# Side-chain swaps in a nanobody designed against a polyketide cyclase

The target was a polyketide cyclase from Thermodesulfobacteriota.

Target sequence: MSPPRGFSKRLDAAGGHVWRLITDTRSWPHWGPSVRAVDCGDRFIHAGSSGRILTPIGIWVPFSAETFDPGRYWDWRVGGLAATGHRVAPIGPNRCRLTFTVPAWAFGYGLVCRLALNRIDRWLAQAGNRYGG

Starting nanobody, numbered sequentially along the chain: EVQLLESGGGEVQPGGSLRLSCAASGFTFSKYVMSWYRQAPGKQREWVSVIDKGGRTNYAESVKGRFTISRDNAKNTLYLQMSSLRAEDTAVYYCARVAFSAYYGPTFSWGQGTLVTVKP

A model of the two together, with the target as the first chain:
């Protein structure tokens, strides 16, 4: 079985900061094009976290974290289906590589993954600039 | 044009069984993930079960062990076998084709629904 397709971006942020961002459910609607809102009891997901996301078409769908390797990788199920994987690999103290993997049933999702990675990159730049507030 | 037509709903006593069917046309059925959702009066549409292209299944916790999703790719038909029915299972049940849009992510095509009523 071939591994899932991965889409990567180098980010000018420490791996730990990016990890905190992608596990923070409050951030998901800001960078996740398929997530309009989140209903989850855990602000930061961990192994076994579950909740619901509101999809772009207005339907709430349950999710659960499936694989969770702290600081490194997590994936999830959405509506009972394997969904994206998310991997952070530090490149240096203030740089990392963020990789999103696409499950086999969703082979055309690569454009959404690229959009999400670009949004995260821009968000990190703005968050650094808006710290004064 | 994608068409999904549910059937098999009706009235049933608590503890009873029903089998829902969904006849699909207008697309290559075997290439798509199929799912069941339901909507009780005044409530949001909620996920019930999913079956992928290879036949792997998953269920909402509230129906595990009582409902079985299956598909017959030769007949372009999705099924939901429901047993041990409860009053809380009363809802309109919708067949859904789950697809991915490269621009919007997951998208759904819906049938018109079939009503299941579990009498108190």
């Amino acid at each position: 079985m071939s591994p899932p397709r991965g889409f990567s971006k180098r980010l000018d942020a420490a791996g730990g900061h990016v990890w905190r961002l992608i596990t923070d459910t409050r951030s998901w609607p800001h960078w996740g094009p398929s997530v309009r809102a989140v209903d989850c009891g855990d602000r930061f997901i961990h192994a076994g976290s579950s909740g619901r996301i509101l999809t772009p078409i207005g339907i709430w769908v349950p999710f659960s974290a499936e694989t969770f390797d702290p600081g490194r990788y997590w994936d999830w199920r959405v509506g009972g289906l394997a969904a994206t994987g998310h991997r952070v690999a530090p490149i240096g103290p203030n740089r990392c590589r963020l990789t999103f993997t696409v499950p086999a049933w969703a082979f055309g999702y690569g454009l959404v993954c690229r959009l999400a990675l670009n949004r995260i990159d821009r968000w990190l730049a703005q968050a650094g600039n808006r710290y004064g507030g | 044009e994608v068409q999904l037509l549910e059937s098999g709903g009706g009235e049933v006593q608590p503890g009873g069984s029903l089998r829902l069917s969904c006849a699909a046309s207008g697309f290559t059925f075997s290439k798509y993930v199929m799912s069941w959702y339901r909507q009780a009066p005044g409530k949001q549409r909620e996920w019930v079960s999913v079956i992928d292209k290879g036949g792997r299944t998953n269920y909402a916790e509230s129906v595990k062990g009582r409902f079985t999703i299956s598909r017959d790719n030769a007949k372009n038909t999705l099924y939901l076998q429901m047993s041990s029915l409860r009053a809380e299972d009363t809802a309109v049940y919708y067949c859904a084709r789950v697809a991915f849009s490269a621009y919007y992510g997951p998208t759904f095509s819906w049938g018109q629904g079939t009503l299941v009523t579990v009498k108190p």

All structures and binding outcomes were computed predictions, and none was checked by experiment.

## The CDR loops and the surface around target L81 and W105

The swap Y103->E in the binder's CDR3 left predicted binding essentially unchanged from the starting design, which remained the reference. The tyrosine had only grazed target V112, and the glutamate found no lasting partner, suggesting that this side chain contributed little.

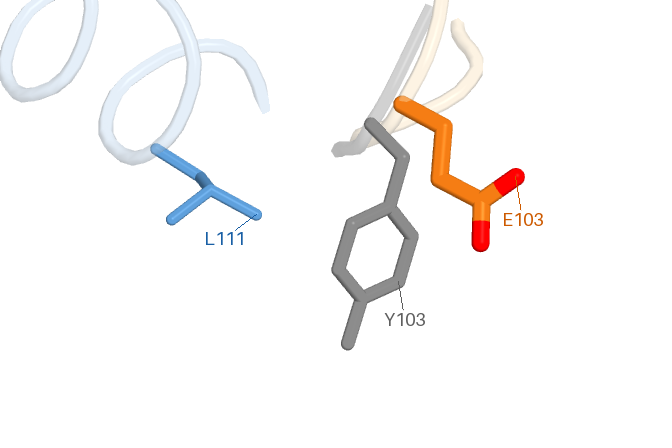
Binder swap Y103->E near target L111, with the old side chain in gray, the new one in orange and the target in blue. In every panel, a dashed line is a polar contact in that particular model; the text counts only contacts that most of the models share.

With V50->I in CDR2, the modelled interface deteriorated sharply. V50 had rested against target G80 and L81, whereas the variant could not be placed reliably on the target. Isoleucine is only one methylene group larger, so the fit against this stretch of target backbone probably had no room to spare.

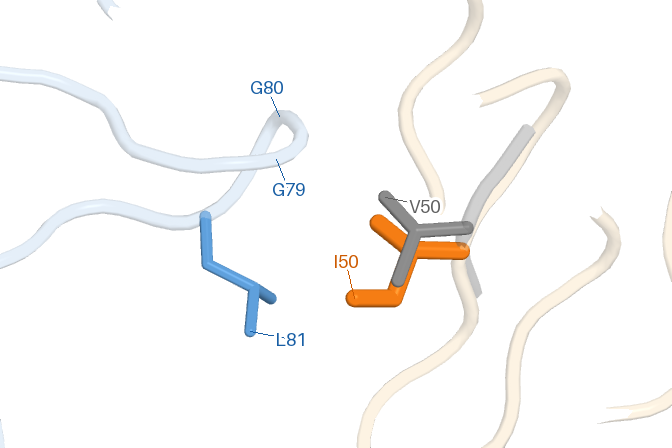
Binder swap V50->I beside target G79, G80 and L81.

The CDR1 swap V33->P greatly increased predicted affinity and was carried into a new reference. Proline lay against target L81 and W105, as valine had, while binder V98 gained contact with target L81 and binder F108 with target V61. The compact ring may have preserved the nonpolar contact while restraining the loop, letting neighboring residues settle more closely.

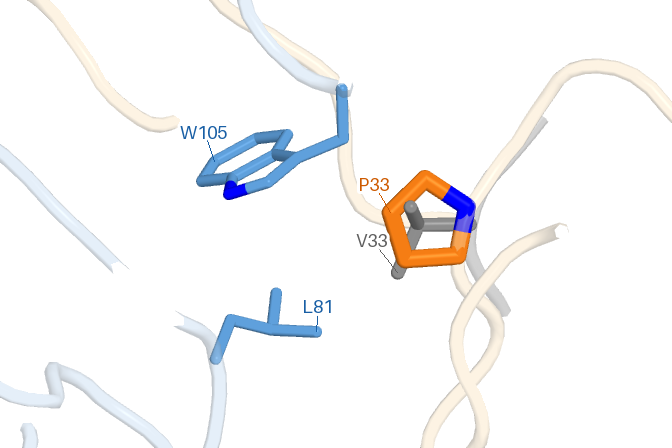
Binder swap V33->P with target L81 and W105.

A variant combining F100->K and F108->T in CDR3 was far inferior by the score. In the reference, F100 had covered target A106, G108 and Y109, and F108 had covered target I57, I59 and V61. The variant yielded no dependable binding geometry. Charged and polar side chains probably suited these nonpolar patches poorly, although the effects of the two swaps could not be separated.

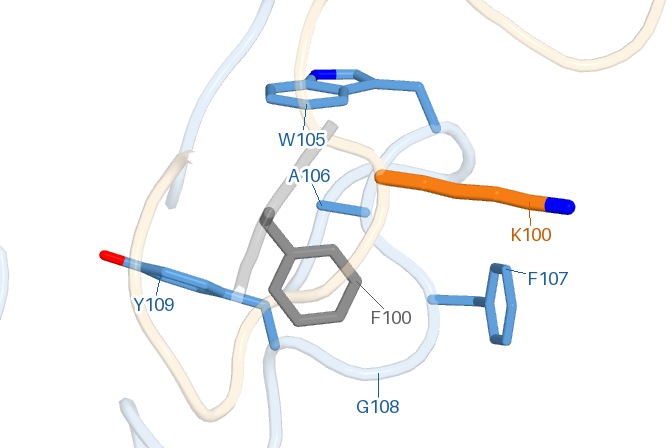
Binder swap F100->K, superimposed on the earlier design's pose, near target W105 through Y109.

Predicted binding was greatly reduced by V98->M in CDR3. Methionine met the same target residues as valine, L81 and W105, so the contacts did not explain the loss. One possibility was that a long, flexible side chain fitted this space less well than a short, branched one.

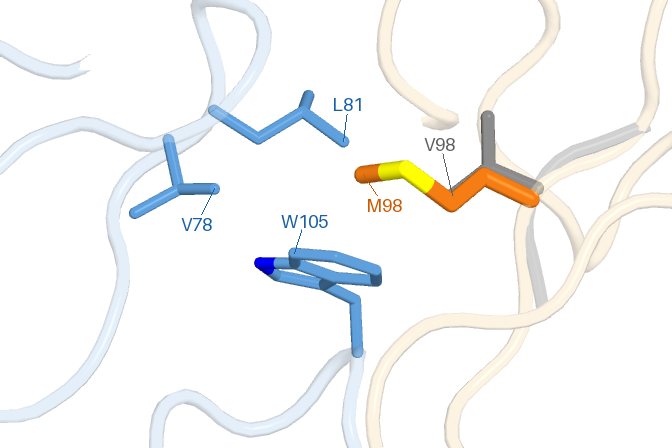
Binder swap V98->M among target V78, L81 and W105.

The CDR3 variant F108->S underperformed the reference in silico. Where the aromatic ring had spanned target I57, I59 and V61, serine only brushed I57. A new contact between binder Y32 and target F107 did not make up the difference. The three aliphatic target residues appeared to need a broad nonpolar partner.

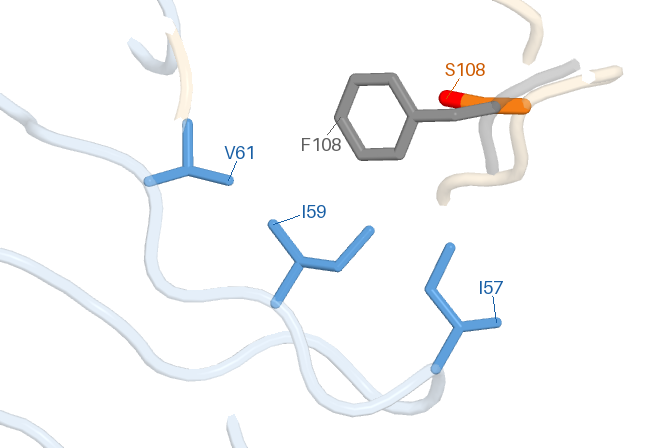
Binder swap F108->S facing target I57, I59 and V61.

After D52->W in CDR2, predicted affinity decreased steeply. The aspartate had made only marginal contact with target L81, and the tryptophan variant had no trustworthy placement. Although a nonpolar ring can pair well with leucine, the indole was probably too bulky for this spot.

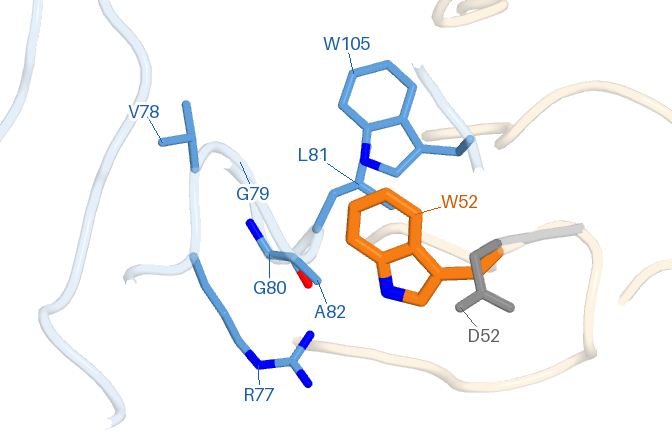
Binder swap D52->W, overlaid on the earlier design's pose, with target R77 through A82 and W105.

The modelled interface improved with P106->L in CDR3, and this swap joined P33 in the reference. Proline had skimmed target S34, I57 and Y109, whereas leucine settled against target V61, V78 and W105. Binder Y104 also gained contact with target I57. The longer side chain apparently reached a hydrophobic cluster that proline could not, perhaps helped by a freer backbone.

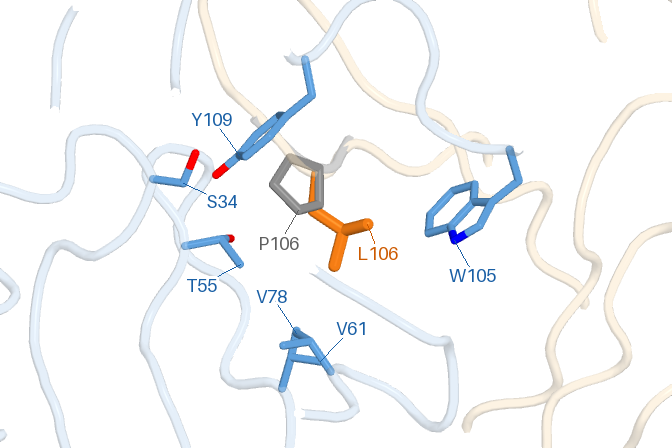
Binder swap P106->L amid target S34, V61, V78, W105 and Y109.

## Target R77 and the loop leading to Y109

The CDR2 swap D52->E left predicted affinity about level and was not retained. Unlike aspartate, which had scarcely reached target L81, glutamate lay against it and formed a salt bridge with target R77. However, binder R56 also came close to R77, and repulsion between the arginines may have offset the gain. The cost of stripping water from charged groups could also have limited the benefit.

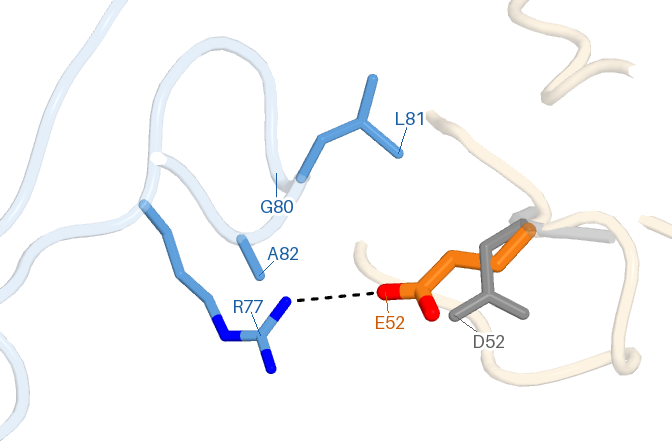
Binder swap D52->E near target R77, G80, L81 and A82.

Together, F100->D and L106->T in CDR3 reduced predicted binding. Position 100 exchanged its contacts with target W105, A106 and Y109 for one with target F107. Position 106 left target V61, V78 and W105 and merely grazed target I57. The binder shifted, separating its Y104 from target I57 and its F108 from target V61. Loss of nonpolar anchoring was a likely cause, but neither swap was tested alone.

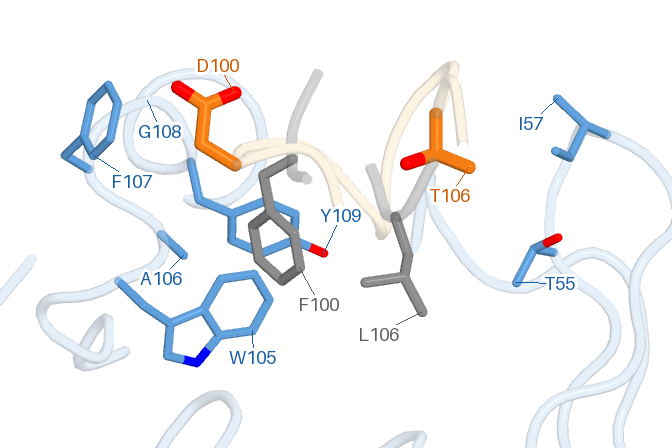
Binder swaps F100->D and L106->T with target T55, I57 and W105 through Y109.

The variant carrying K53->V in CDR2 and F100->I in CDR3 was superior by the score and became the reference. Neither lysine nor valine at position 53 held a persistent target contact, and I100 met target W105, A106 and Y109 just as phenylalanine had. The contacts therefore did not account for the gain, and neither swap could be credited alone. Position 100 evidently did not require an aromatic ring.

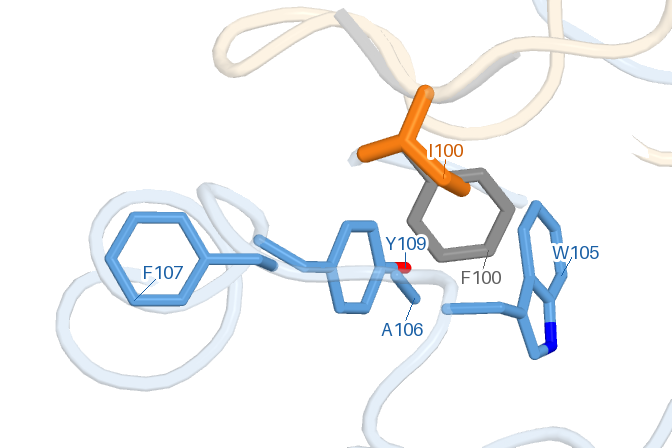
Binder swap F100->I beside target W105, A106, F107 and Y109.

## CDR3 between target W105, S34 and the P56 to V61 segment

Pairing V98->T with G105->R in CDR3 made the modelled interface deteriorate severely. Threonine kept valine's contact with target W105 but lost target L81. The glycine had lightly touched target S34 and Y109, while arginine only brushed target P56, and binder Y104 gained contact with target L111. A hydroxyl in a nonpolar site, a bulky charged residue in place of glycine, or both could have been responsible.

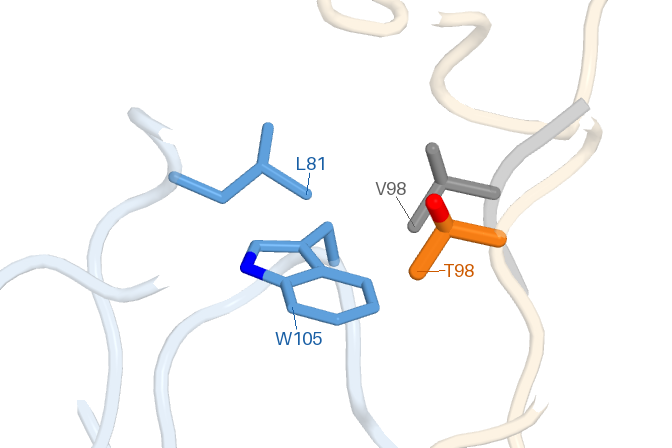
Binder swap V98->T next to target L81 and W105.

Predicted binding was roughly unchanged by Y103->R with L106->I in CDR3, so the reference stood. Y103 had by then come to rest on target L111, and arginine kept no stable contact. L106, whose close contacts had narrowed to target W105 in this reference, gave way to an isoleucine that touched it only lightly. The result suggested that the Y103 contact was dispensable and that position 106 tolerated a similar aliphatic residue.

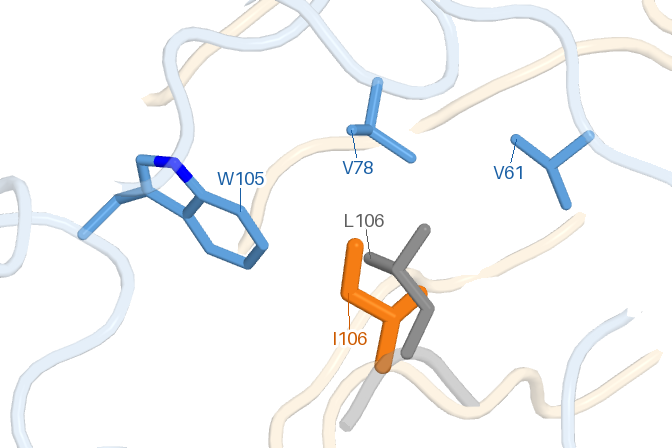
Binder swap L106->I with target V61, V78 and W105.

The CDR3 variant Y104->L performed on a par with the reference in silico and was not carried forward. Tyrosine had lain against target P56, whereas leucine made glancing contacts with target S34, P56 and I57. Binder L106 also lost its hold on target W105. This part of the loop seemed able to rearrange at little cost.

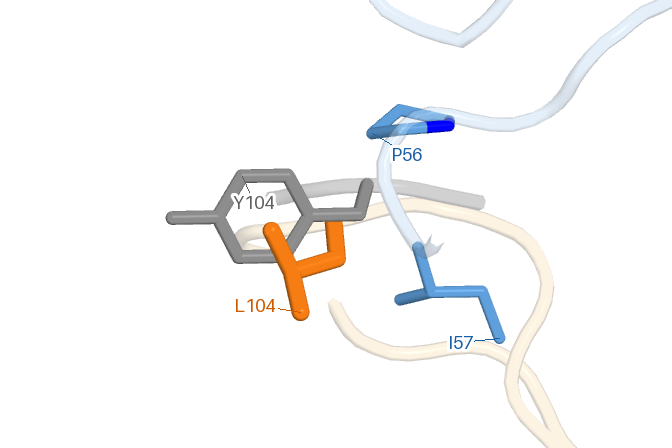
Binder swap Y104->L near target P56 and I57.

Predicted affinity decreased with G105->T in CDR3. Glycine had hardly met target S34 and Y109, while threonine pressed against both and formed hydrogen bonds to S34, including one involving backbone. Elsewhere, binder F108 lost target V61. A side chain here may have strained or displaced the loop, costing more than the added contacts returned, a reading also compatible with the earlier arginine variant.

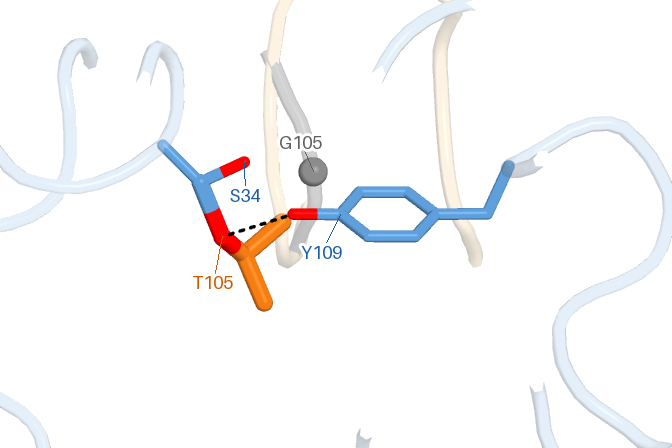
Binder swap G105->T beside target S34 and Y109.

The swap F108->P in CDR3 proved inferior by the score. Of the phenylalanine's target partners, I57, I59 and V61, proline kept only I59, and binder L106 parted from target W105. As with serine, the smaller residue covered less of the patch, so nonpolar character alone appeared insufficient.

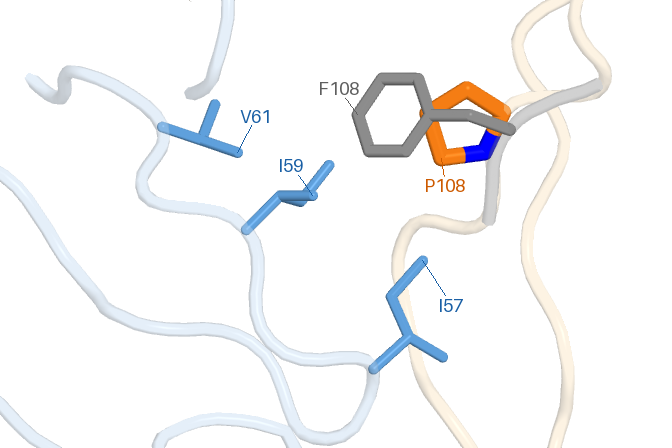
Binder swap F108->P opposite target I57, I59 and V61.

A variant with D52->S in CDR2 and L106->D in CDR3 underperformed heavily in silico. D52 had been at the fringe of target L81 and L106 had rested on target W105, but no reliable complex emerged for the variant. A carboxylate facing a hydrophobic cluster was the more plausible cause, although a contribution from serine could not be excluded.

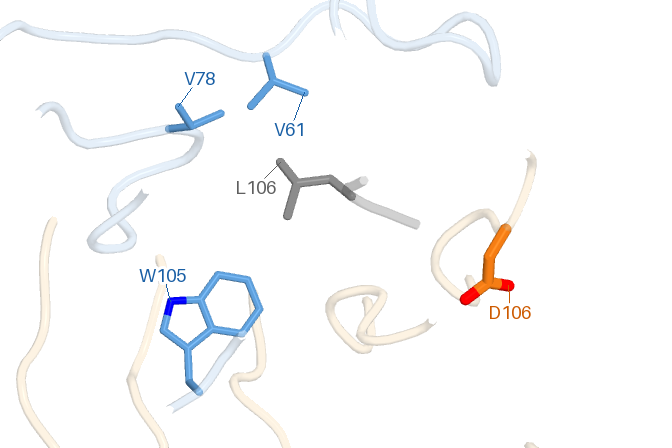
Binder swap L106->D, placed on the earlier design's pose, with target V61, V78 and W105.

## The interface as a whole

The best design carried V33->P, K53->V, F100->I and P106->L. It far outperformed the starting nanobody in silico, and its interface was predicted with confidence.

Final sequence: EVQLLESGGGEVQPGGSLRLSCAASGFTFSKYPMSWYRQAPGKQREWVSVIDVGGRTNYAESVKGRFTISRDNAKNTLYLQMSSLRAEDTAVYYCARVAISAYYGLTFSWGQGTLVTVKP

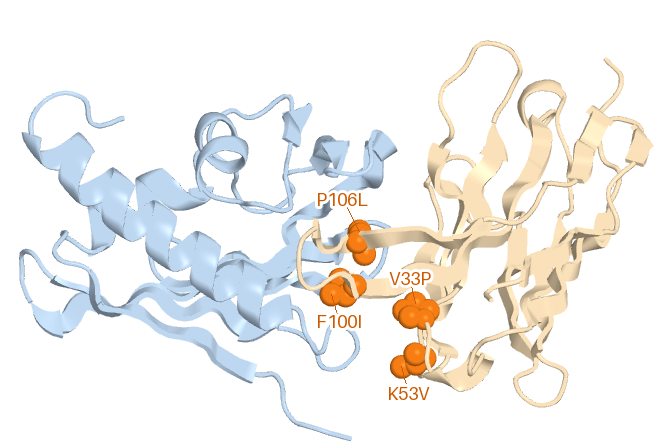
The final complex, with the target in pale blue, the binder in pale orange and the side chains that differ from the start as orange spheres.

The predictions favored a largely nonpolar binder surface with closely matched side-chain sizes. Around target L81 and W105, they preferred compact residues: proline at binder position 33 and valine at 50 and 98. Target W105, A106 and Y109 accepted isoleucine or phenylalanine at binder position 100. Position 106 was best served by leucine or a similar aliphatic residue, and position 108 by a ring broad enough to cover target I57, I59 and V61.

Several binder contacts were never varied, so their importance remained untested. W47 and N58 hydrogen-bonded to the backbone of target G79 and G80, respectively, Q44 hydrogen-bonded to target R52, and W110 lay against target I59. Binder positions 103 and 104 tolerated the swaps tried, and a salt bridge from position 52 brought no net gain.

The predictions disfavored larger residues at binder positions 50 and 98, a bulky ring at 52, smaller residues at 108 and replacement of glycine at 105. Polar or charged residues at 98, 100 and 106 also fared poorly, though they were tried only in paired swaps. Overall, the models favored snug coverage of the target's hydrophobic patches over added hydrogen bonds or charge pairs.